# A helical minibinder against a VRR-NUC domain protein

The surface this binder covers, on a VRR-NUC domain-containing protein from Bacillota, is a largely hydrophobic patch formed by several strands and a neighbouring helix, with loops and the end of the chain around its rim. The binder has 67 residues and lays two helices across it. All structures and binding outcomes described here are computed, and none has been measured.

Target sequence: MLEKDIEQKLKVSLERMGCLVMKFVSPGNSGVPDRLVFIPGGRLLLVELKRPGKKLRPLQKVWKRKFEALGFMHFVVDCDEDILALTRVVQKIRGDNA

Starting binder sequence: MSKKEKKEMIESYKSYIEILYNMLRFLKKVKKQTSSKKHLKNINENLKKVRKAIKEAKKELKEVKSQ

Modelled complex:
């Protein structure tokens, strides 16, 4: 499965739940998450989209930890199962805020 | 820290700060459009976190540049 296919599925899935998905194009070694997801109700989370089987680089882990220390969830997505897990988390957040 | 590592860290902090400012802009926009007390509480808590993170990240970036 191509990363482009996962990217499209992720975007469509989240938008159907009322989320806004912002993509960042940053210098290649920055290590910051490449997606910011805005959930209805003022909640937000970070997403790192990876090719299947790729792990976070050390600098990517630094920024993951920084966002998590602030209280923002960070997800690594590289397959359909990751998308399903993320959408379930978003549904729970939306339900808790309703 | 090598010149290459320093340059990469500077760019990394700049990118991190850019993300934080986008979070801030979005939260401010939603705050203006939201009347729910529960949602306003979430938004205000997140605004505080993001503002603090921006201040700290700018300080850390300045320290990296001075090395």

Each candidate is made from the best design so far and compared with it. Changes always refer to binder residues.

## The rim and the aromatic centre

The first candidate has arginine in place of Lys38 and proline in place of Asn46, both in helix 2. Lys38 hydrogen-bonds to the backbone of target Asp96 and rests against Asn97, while Asn46 bonds to the backbone of target Gly42 and touches Phe72. Predicted binding is greatly weakened relative to the starting design, and no reliable bound arrangement emerges. Proline lacks a backbone NH and tends to disrupt helices, which makes it the likelier cause, although the two changes are not separated.

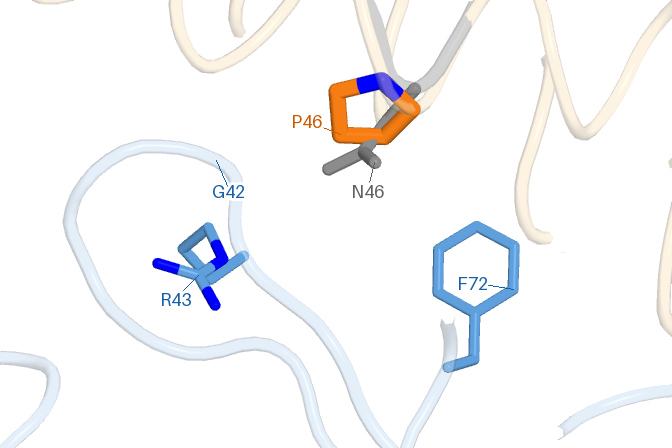
Proline in place of Asn46, overlaid on the earlier pose near target Gly42, Arg43 and Phe72, with the old side chain gray, the new one orange and target residues blue. The close-ups each come from a single predicted structure, whose polar contacts are dashed; a bond that most other predictions lack is treated as absent in the text.

The next candidate puts tryptophan in place of Tyr13, which lies against target Trp63 from helix 1, and glutamate in place of Ala53, which meets target Leu70 from helix 2. If both changes are made, predicted binding falls sharply, and the binder's placement becomes uncertain. Tryptophan may crowd its neighbours, or glutamate may force a long, charged side chain against a hydrophobic one. This pair cannot distinguish the two explanations.

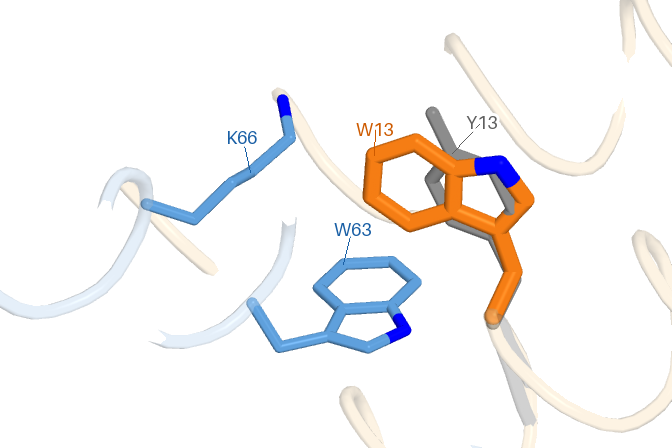
Tryptophan in place of Tyr13, overlaid on the earlier pose beside target Trp63 and Lys66.

Consider leucine in place of Ile19, a helix 1 residue that sits among target Phe24, Val32 and Phe67. The change helps predicted binding, and this candidate becomes the best design so far. Leu19 keeps both phenylalanines and reaches target Pro33 and Leu36 instead of Val32. Binder Glu18 and Leu20 also settle against target Phe24 and Phe67, respectively, though a couple of contacts elsewhere lapse. Leucine branches farther from the backbone than isoleucine, which probably suits both this pocket and the helix.

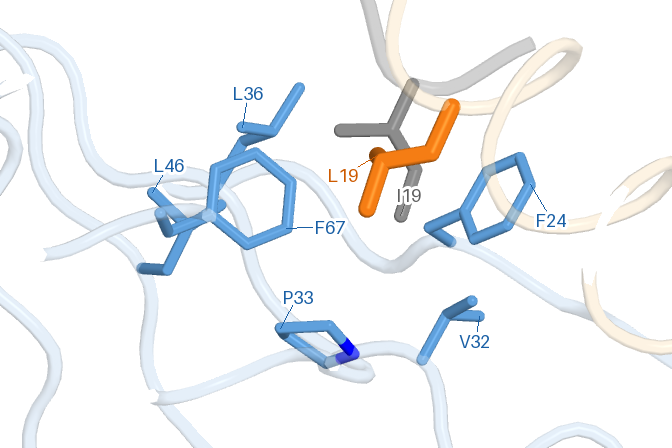
Leucine in place of Ile19, among target Phe24, Val32, Pro33, Leu36, Leu46 and Phe67.

## Polar contacts along the edges

With aspartate in place of Glu8, which only grazes target Asn29, and tryptophan in place of Lys38, the partner of target Asp96 and Asn97, predicted binding is much weaker. Asp8 makes no lasting contact, and Trp38 merely brushes Asn97. The bond from binder His39 to the Asn97 backbone also disappears. A bulky ring may unsettle this end of the interface, but a contribution from Asp8 cannot be excluded.

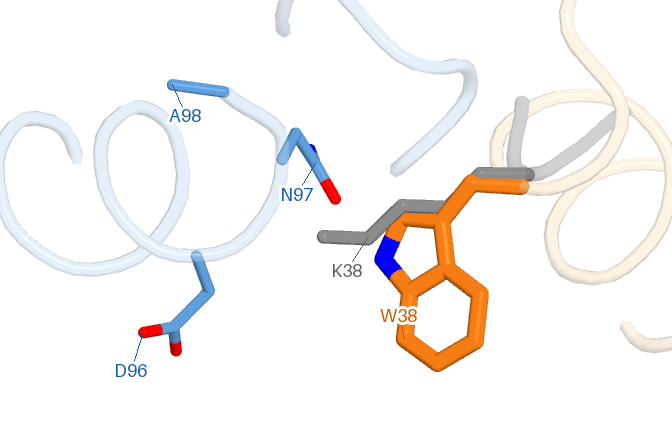
Tryptophan in place of Lys38, near target Asp96, Asn97 and Ala98.

Ser12, in helix 1, hydrogen-bonds to the backbone of target Ser30 and to Trp63, and also touches Leu59. If glycine is put in place of Ser12, predicted binding goes down. Gly12 makes only glancing contact with target Ser30, Val32 and Trp63. The loss of the hydroxyl and its hydrogen bonds is the likely reason, and new contacts elsewhere do not appear to compensate.

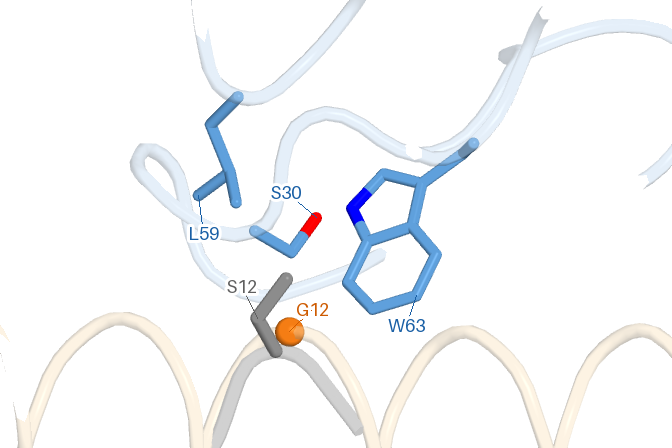
Glycine in place of Ser12, beside target Ser30, Leu59 and Trp63.

Now take aspartate in place of Glu45, a helix 2 residue just within reach of target Arg43. It makes no appreciable difference to predicted binding, and Glu45 stays. The shorter side chain has no persistent target contact, suggesting that this marginal charge pairing contributes little.

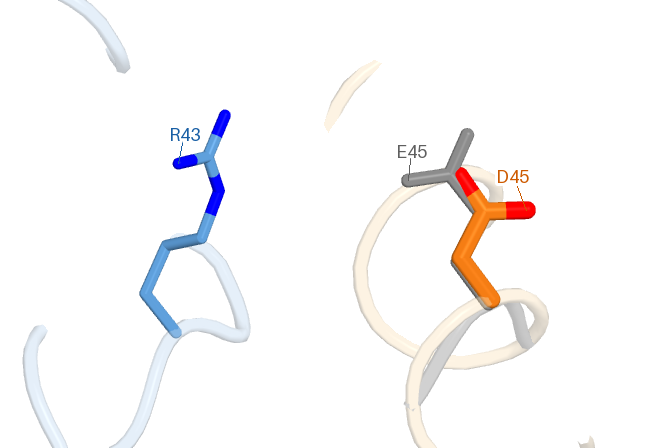
Aspartate in place of Glu45, near target Arg43.

## The strand surface and the Trp63 helix

One candidate combines methionine in place of Asn22, which lies on target Phe24, with glycine in place of Ala53, opposite target Leu70. Predicted binding is improved, and both changes join Leu19 in the best design so far. The new methionine covers the target's own Met22 as well as Phe24, whereas Gly53 scarcely meets Leu70. Binder Phe26 gains target Leu44, and binder Lys49 bonds to the backbone of target Gly71. Methionine plausibly suits the nonpolar strands, and glycine may let helix 2 sit closer, but neither can be credited alone.

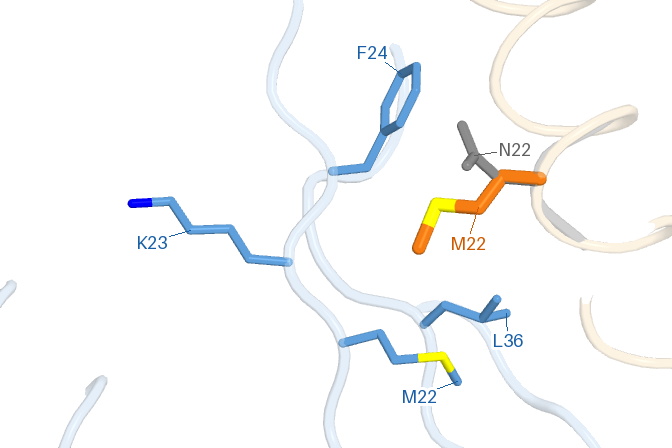
Methionine in place of Asn22, against target Met22, Lys23, Phe24 and Leu36.

If phenylalanine is put in place of Tyr13, the neighbour of target Trp63, predicted binding stays about level, so tyrosine is retained. Phe13 preserves that contact and also touches target Lys66. The hydroxyl therefore seems dispensable when a ring of the same size remains.

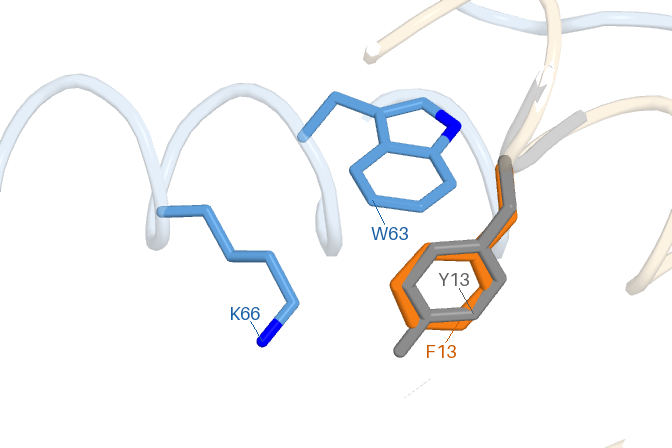
Phenylalanine in place of Tyr13, beside target Trp63 and Lys66.

Next comes isoleucine in place of Ser12, the hydrogen-bonding partner of target Ser30 and Trp63. It hurts predicted binding. Ile12 still touches target Ser30, Leu59 and Trp63 but forms no hydrogen bonds, and nearby binder Met9 and Ser15 lose their contacts with target Leu59 and Val32. Since both a smaller and a larger residue do worse, the small polar side chain is probably what this site needs.

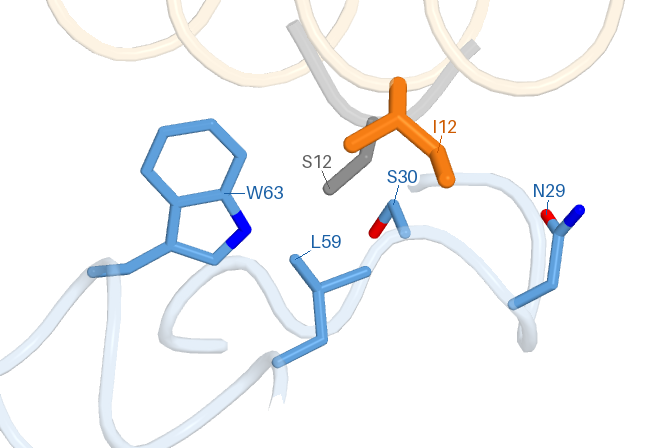
Isoleucine in place of Ser12, among target Asn29, Ser30, Leu59 and Trp63.

For aspartate in place of Glu18, which leans on target Phe24 from helix 1, predicted binding is essentially unchanged, and the change is not kept. Asp18 still reaches the ring, so the extra length of glutamate appears unnecessary.

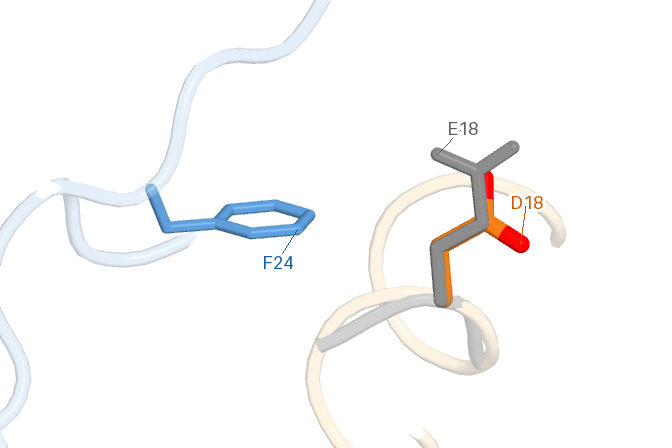
Aspartate in place of Glu18, next to target Phe24.

Gly53 has only the lightest contact with target Leu70. If glutamate is put in place of Gly53, predicted binding drops steeply, and no dependable bound structure is obtained. Size and charge may both be unwelcome so close to the target helix. Glutamate at this position could thus account for the earlier loss in combination with Trp13, leaving the effect of that tryptophan unknown.

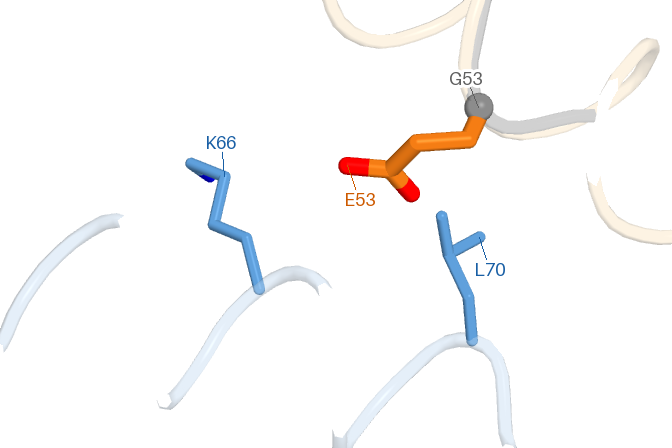
Glutamate in place of Gly53, overlaid on the earlier pose near target Lys66 and Leu70.

## Around target Phe24 and Val32

Turn to glutamine in place of Ser15, which touches target Val32, together with leucine in place of Tyr16, which lies across target Trp63, Lys66 and Phe67. The pair neither helps nor hurts predicted binding noticeably and is set aside. Gln15 reaches the target loop at Ser26, Pro27 and Ser30, Leu16 keeps the tyrosine's partners, and binder Glu56 forms a salt bridge with target Lys66. Position 16 may not need an aromatic ring, although opposing effects could be cancelling.

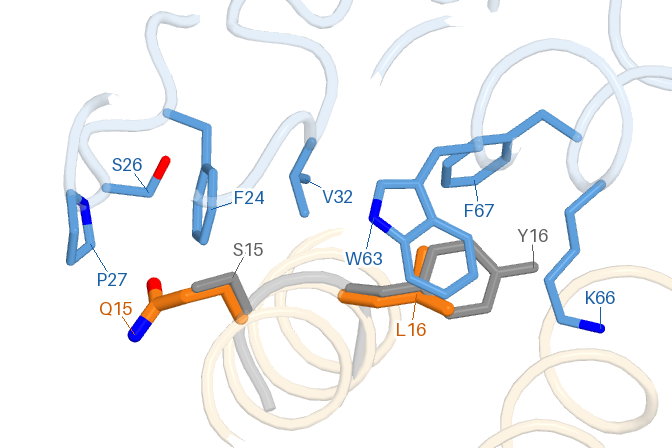
Glutamine in place of Ser15 and leucine in place of Tyr16, with target Phe24, Ser26, Pro27, Val32, Trp63, Lys66 and Phe67.

In the best design so far, Leu19 touches target Phe24, Val32, Pro33 and Phe67, while His39 rests on target Gly41 and bonds to the Asn97 backbone. With valine in place of Leu19 and methionine in place of His39, predicted binding is weakened. Val19 no longer reaches Pro33 or Phe67, and Met39 keeps Gly41 but loses the hydrogen bond. An underfilled pocket is a plausible cause, though the missing bond may share the responsibility.

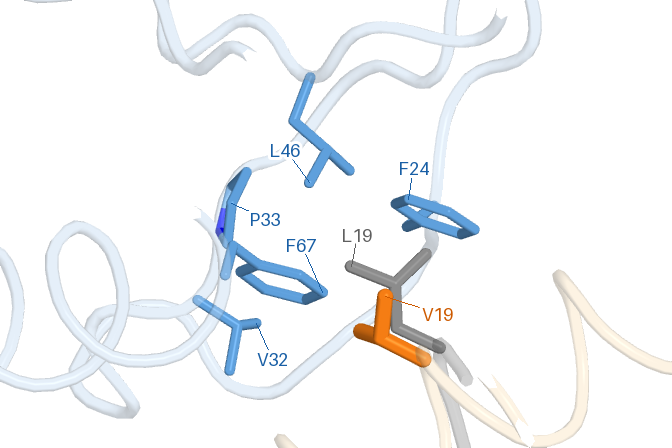
Valine in place of Leu19, among target Phe24, Val32, Pro33, Leu46 and Phe67.

If aspartate alone is put in place of Leu19, in that same pocket, predicted binding goes down a long way, and the binder finds no convincing position on the target. A carboxylate buried here would give up its water without gaining a charged partner. Taken together, the variants at position 19 suggest a need for nonpolar character and sufficient reach.

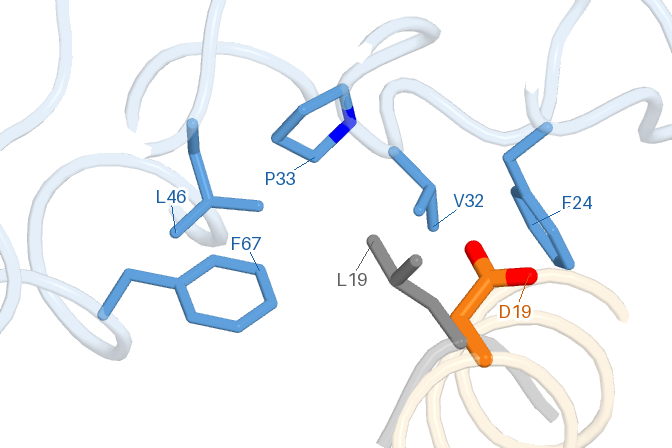
Aspartate in place of Leu19, overlaid on the earlier pose among target Phe24, Val32, Pro33, Leu46 and Phe67.

Consider arginine in place of Glu18, beside target Phe24, with alanine in place of Glu56, which skims target Leu70 from helix 2. Predicted binding is hardly affected, and neither change is carried forward. Arg18 keeps Phe24 and adds a hydrogen bond to the backbone of target Val25, while Ala56 has no regular contact. Position 18 seems to accept either charge, probably because its tip can remain in water.

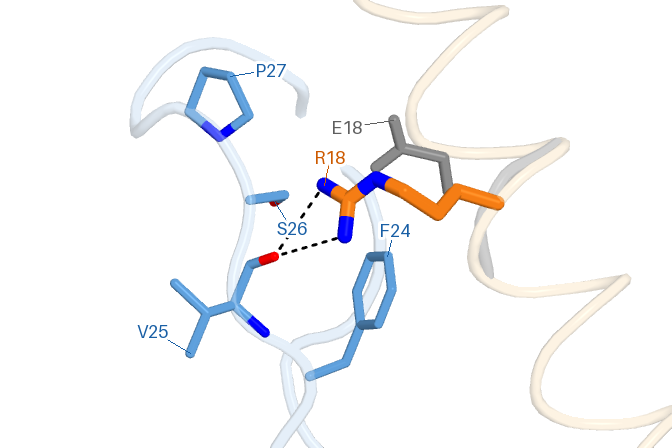
Arginine in place of Glu18, near target Phe24, Val25, Ser26 and Pro27.

## The flanks of the hydrophobic patch

Phe26, in helix 1, spreads over target Leu20, Met22, Phe38 and Leu44. With isoleucine in place of Phe26, predicted binding is about the same, and phenylalanine stays. Of those partners, Ile26 retains only target Met22. The contacts do not explain why so much packing can be lost at so little cost.

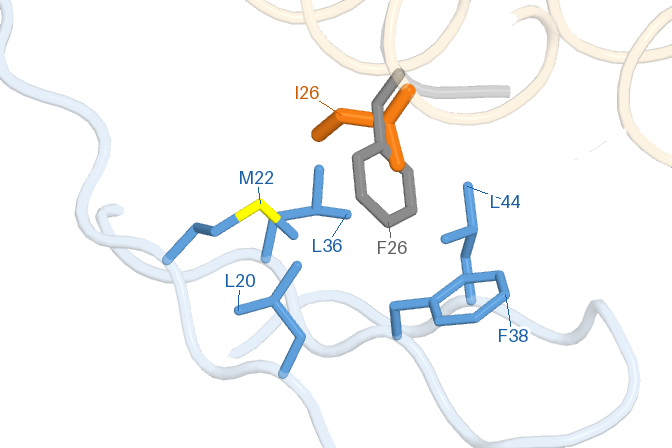
Isoleucine in place of Phe26, with target Leu20, Met22, Leu36, Phe38 and Leu44.

If methionine is put in place of Gly53, which just brushes target Leu70, predicted binding decreases greatly. Met53 does reach target Phe67, Leu70 and Phe72, but binder Lys49 shifts its hydrogen bond from the backbone of target Gly71 to that of Leu70, and binder Lys52 loses Leu70. The longer side chain may wedge helix 2 away from its preferred position. Because uncharged methionine and charged glutamate both fare badly, size is the likely common cause.

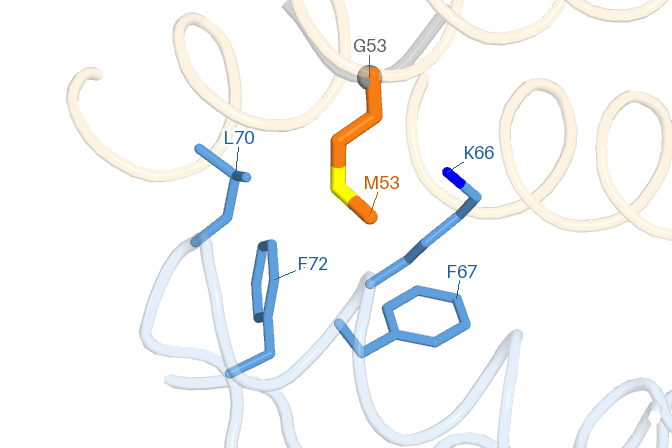
Methionine in place of Gly53, against target Lys66, Phe67, Leu70 and Phe72.

Now take serine in place of Lys38, which contacts target Asp96 and Asn97, with aspartate in place of Glu45, which in the best design so far forms a salt bridge with target Arg43. The pair leaves predicted binding much as it was and is not adopted. Ser38 only grazes target Gly41, and Asp45 loses the salt bridge. These exposed interactions appear dispensable, so the earlier loss with Trp38 and Asp8 is unlikely to reflect the missing lysine alone.

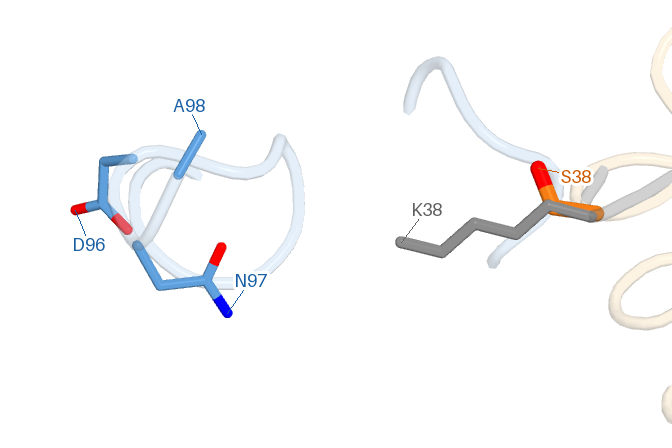
Serine in place of Lys38, near target Asp96, Asn97 and Ala98.

## What the target surface asks of a binder

The best design overall carries leucine in place of Ile19, methionine in place of Asn22 and glycine in place of Ala53. Its interface is modelled with confidence, and its predicted binding is far better than that of the starting design.

Final binder sequence: MSKKEKKEMIESYKSYIELLYMMLRFLKKVKKQTSSKKHLKNINENLKKVRKGIKEAKKELKEVKSQ

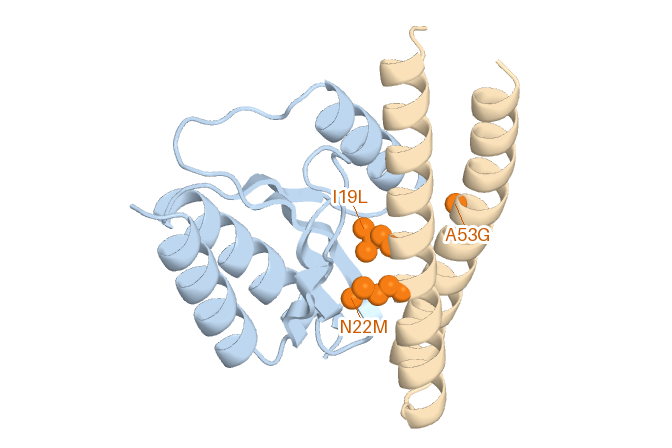
The final complex, with the target pale blue, the binder pale orange and the side chains that differ from the start shown as orange spheres.

The predictions favor a hydrophobic face on helix 1, centred on leucine at binder position 19 against target Phe24, Val32, Pro33 and Phe67. Binder Met22 extends that face over the strands, though its benefit is seen only together with Gly53. Binder Met23 spans target Leu36, Leu44, Leu46, Phe67 and Phe72, but is never varied. Beside this core, the predictions favor serine at binder position 12, bonded to target Ser30 and Trp63, and a very small residue at position 53, opposite target Leu70.

There is more latitude elsewhere in the binder. Position 13 accepts phenylalanine, position 26 accepts isoleucine, and position 16 accepts leucine alongside Gln15, while charged contacts at 18, 38 and 45 seem to matter little. The predictions argue against a charge at 19, removal of the hydroxyl at 12 and long side chains at 53. Less certainly, because they appear only in paired changes, valine at 19, tryptophan at 38 and proline within helix 2 are also best avoided.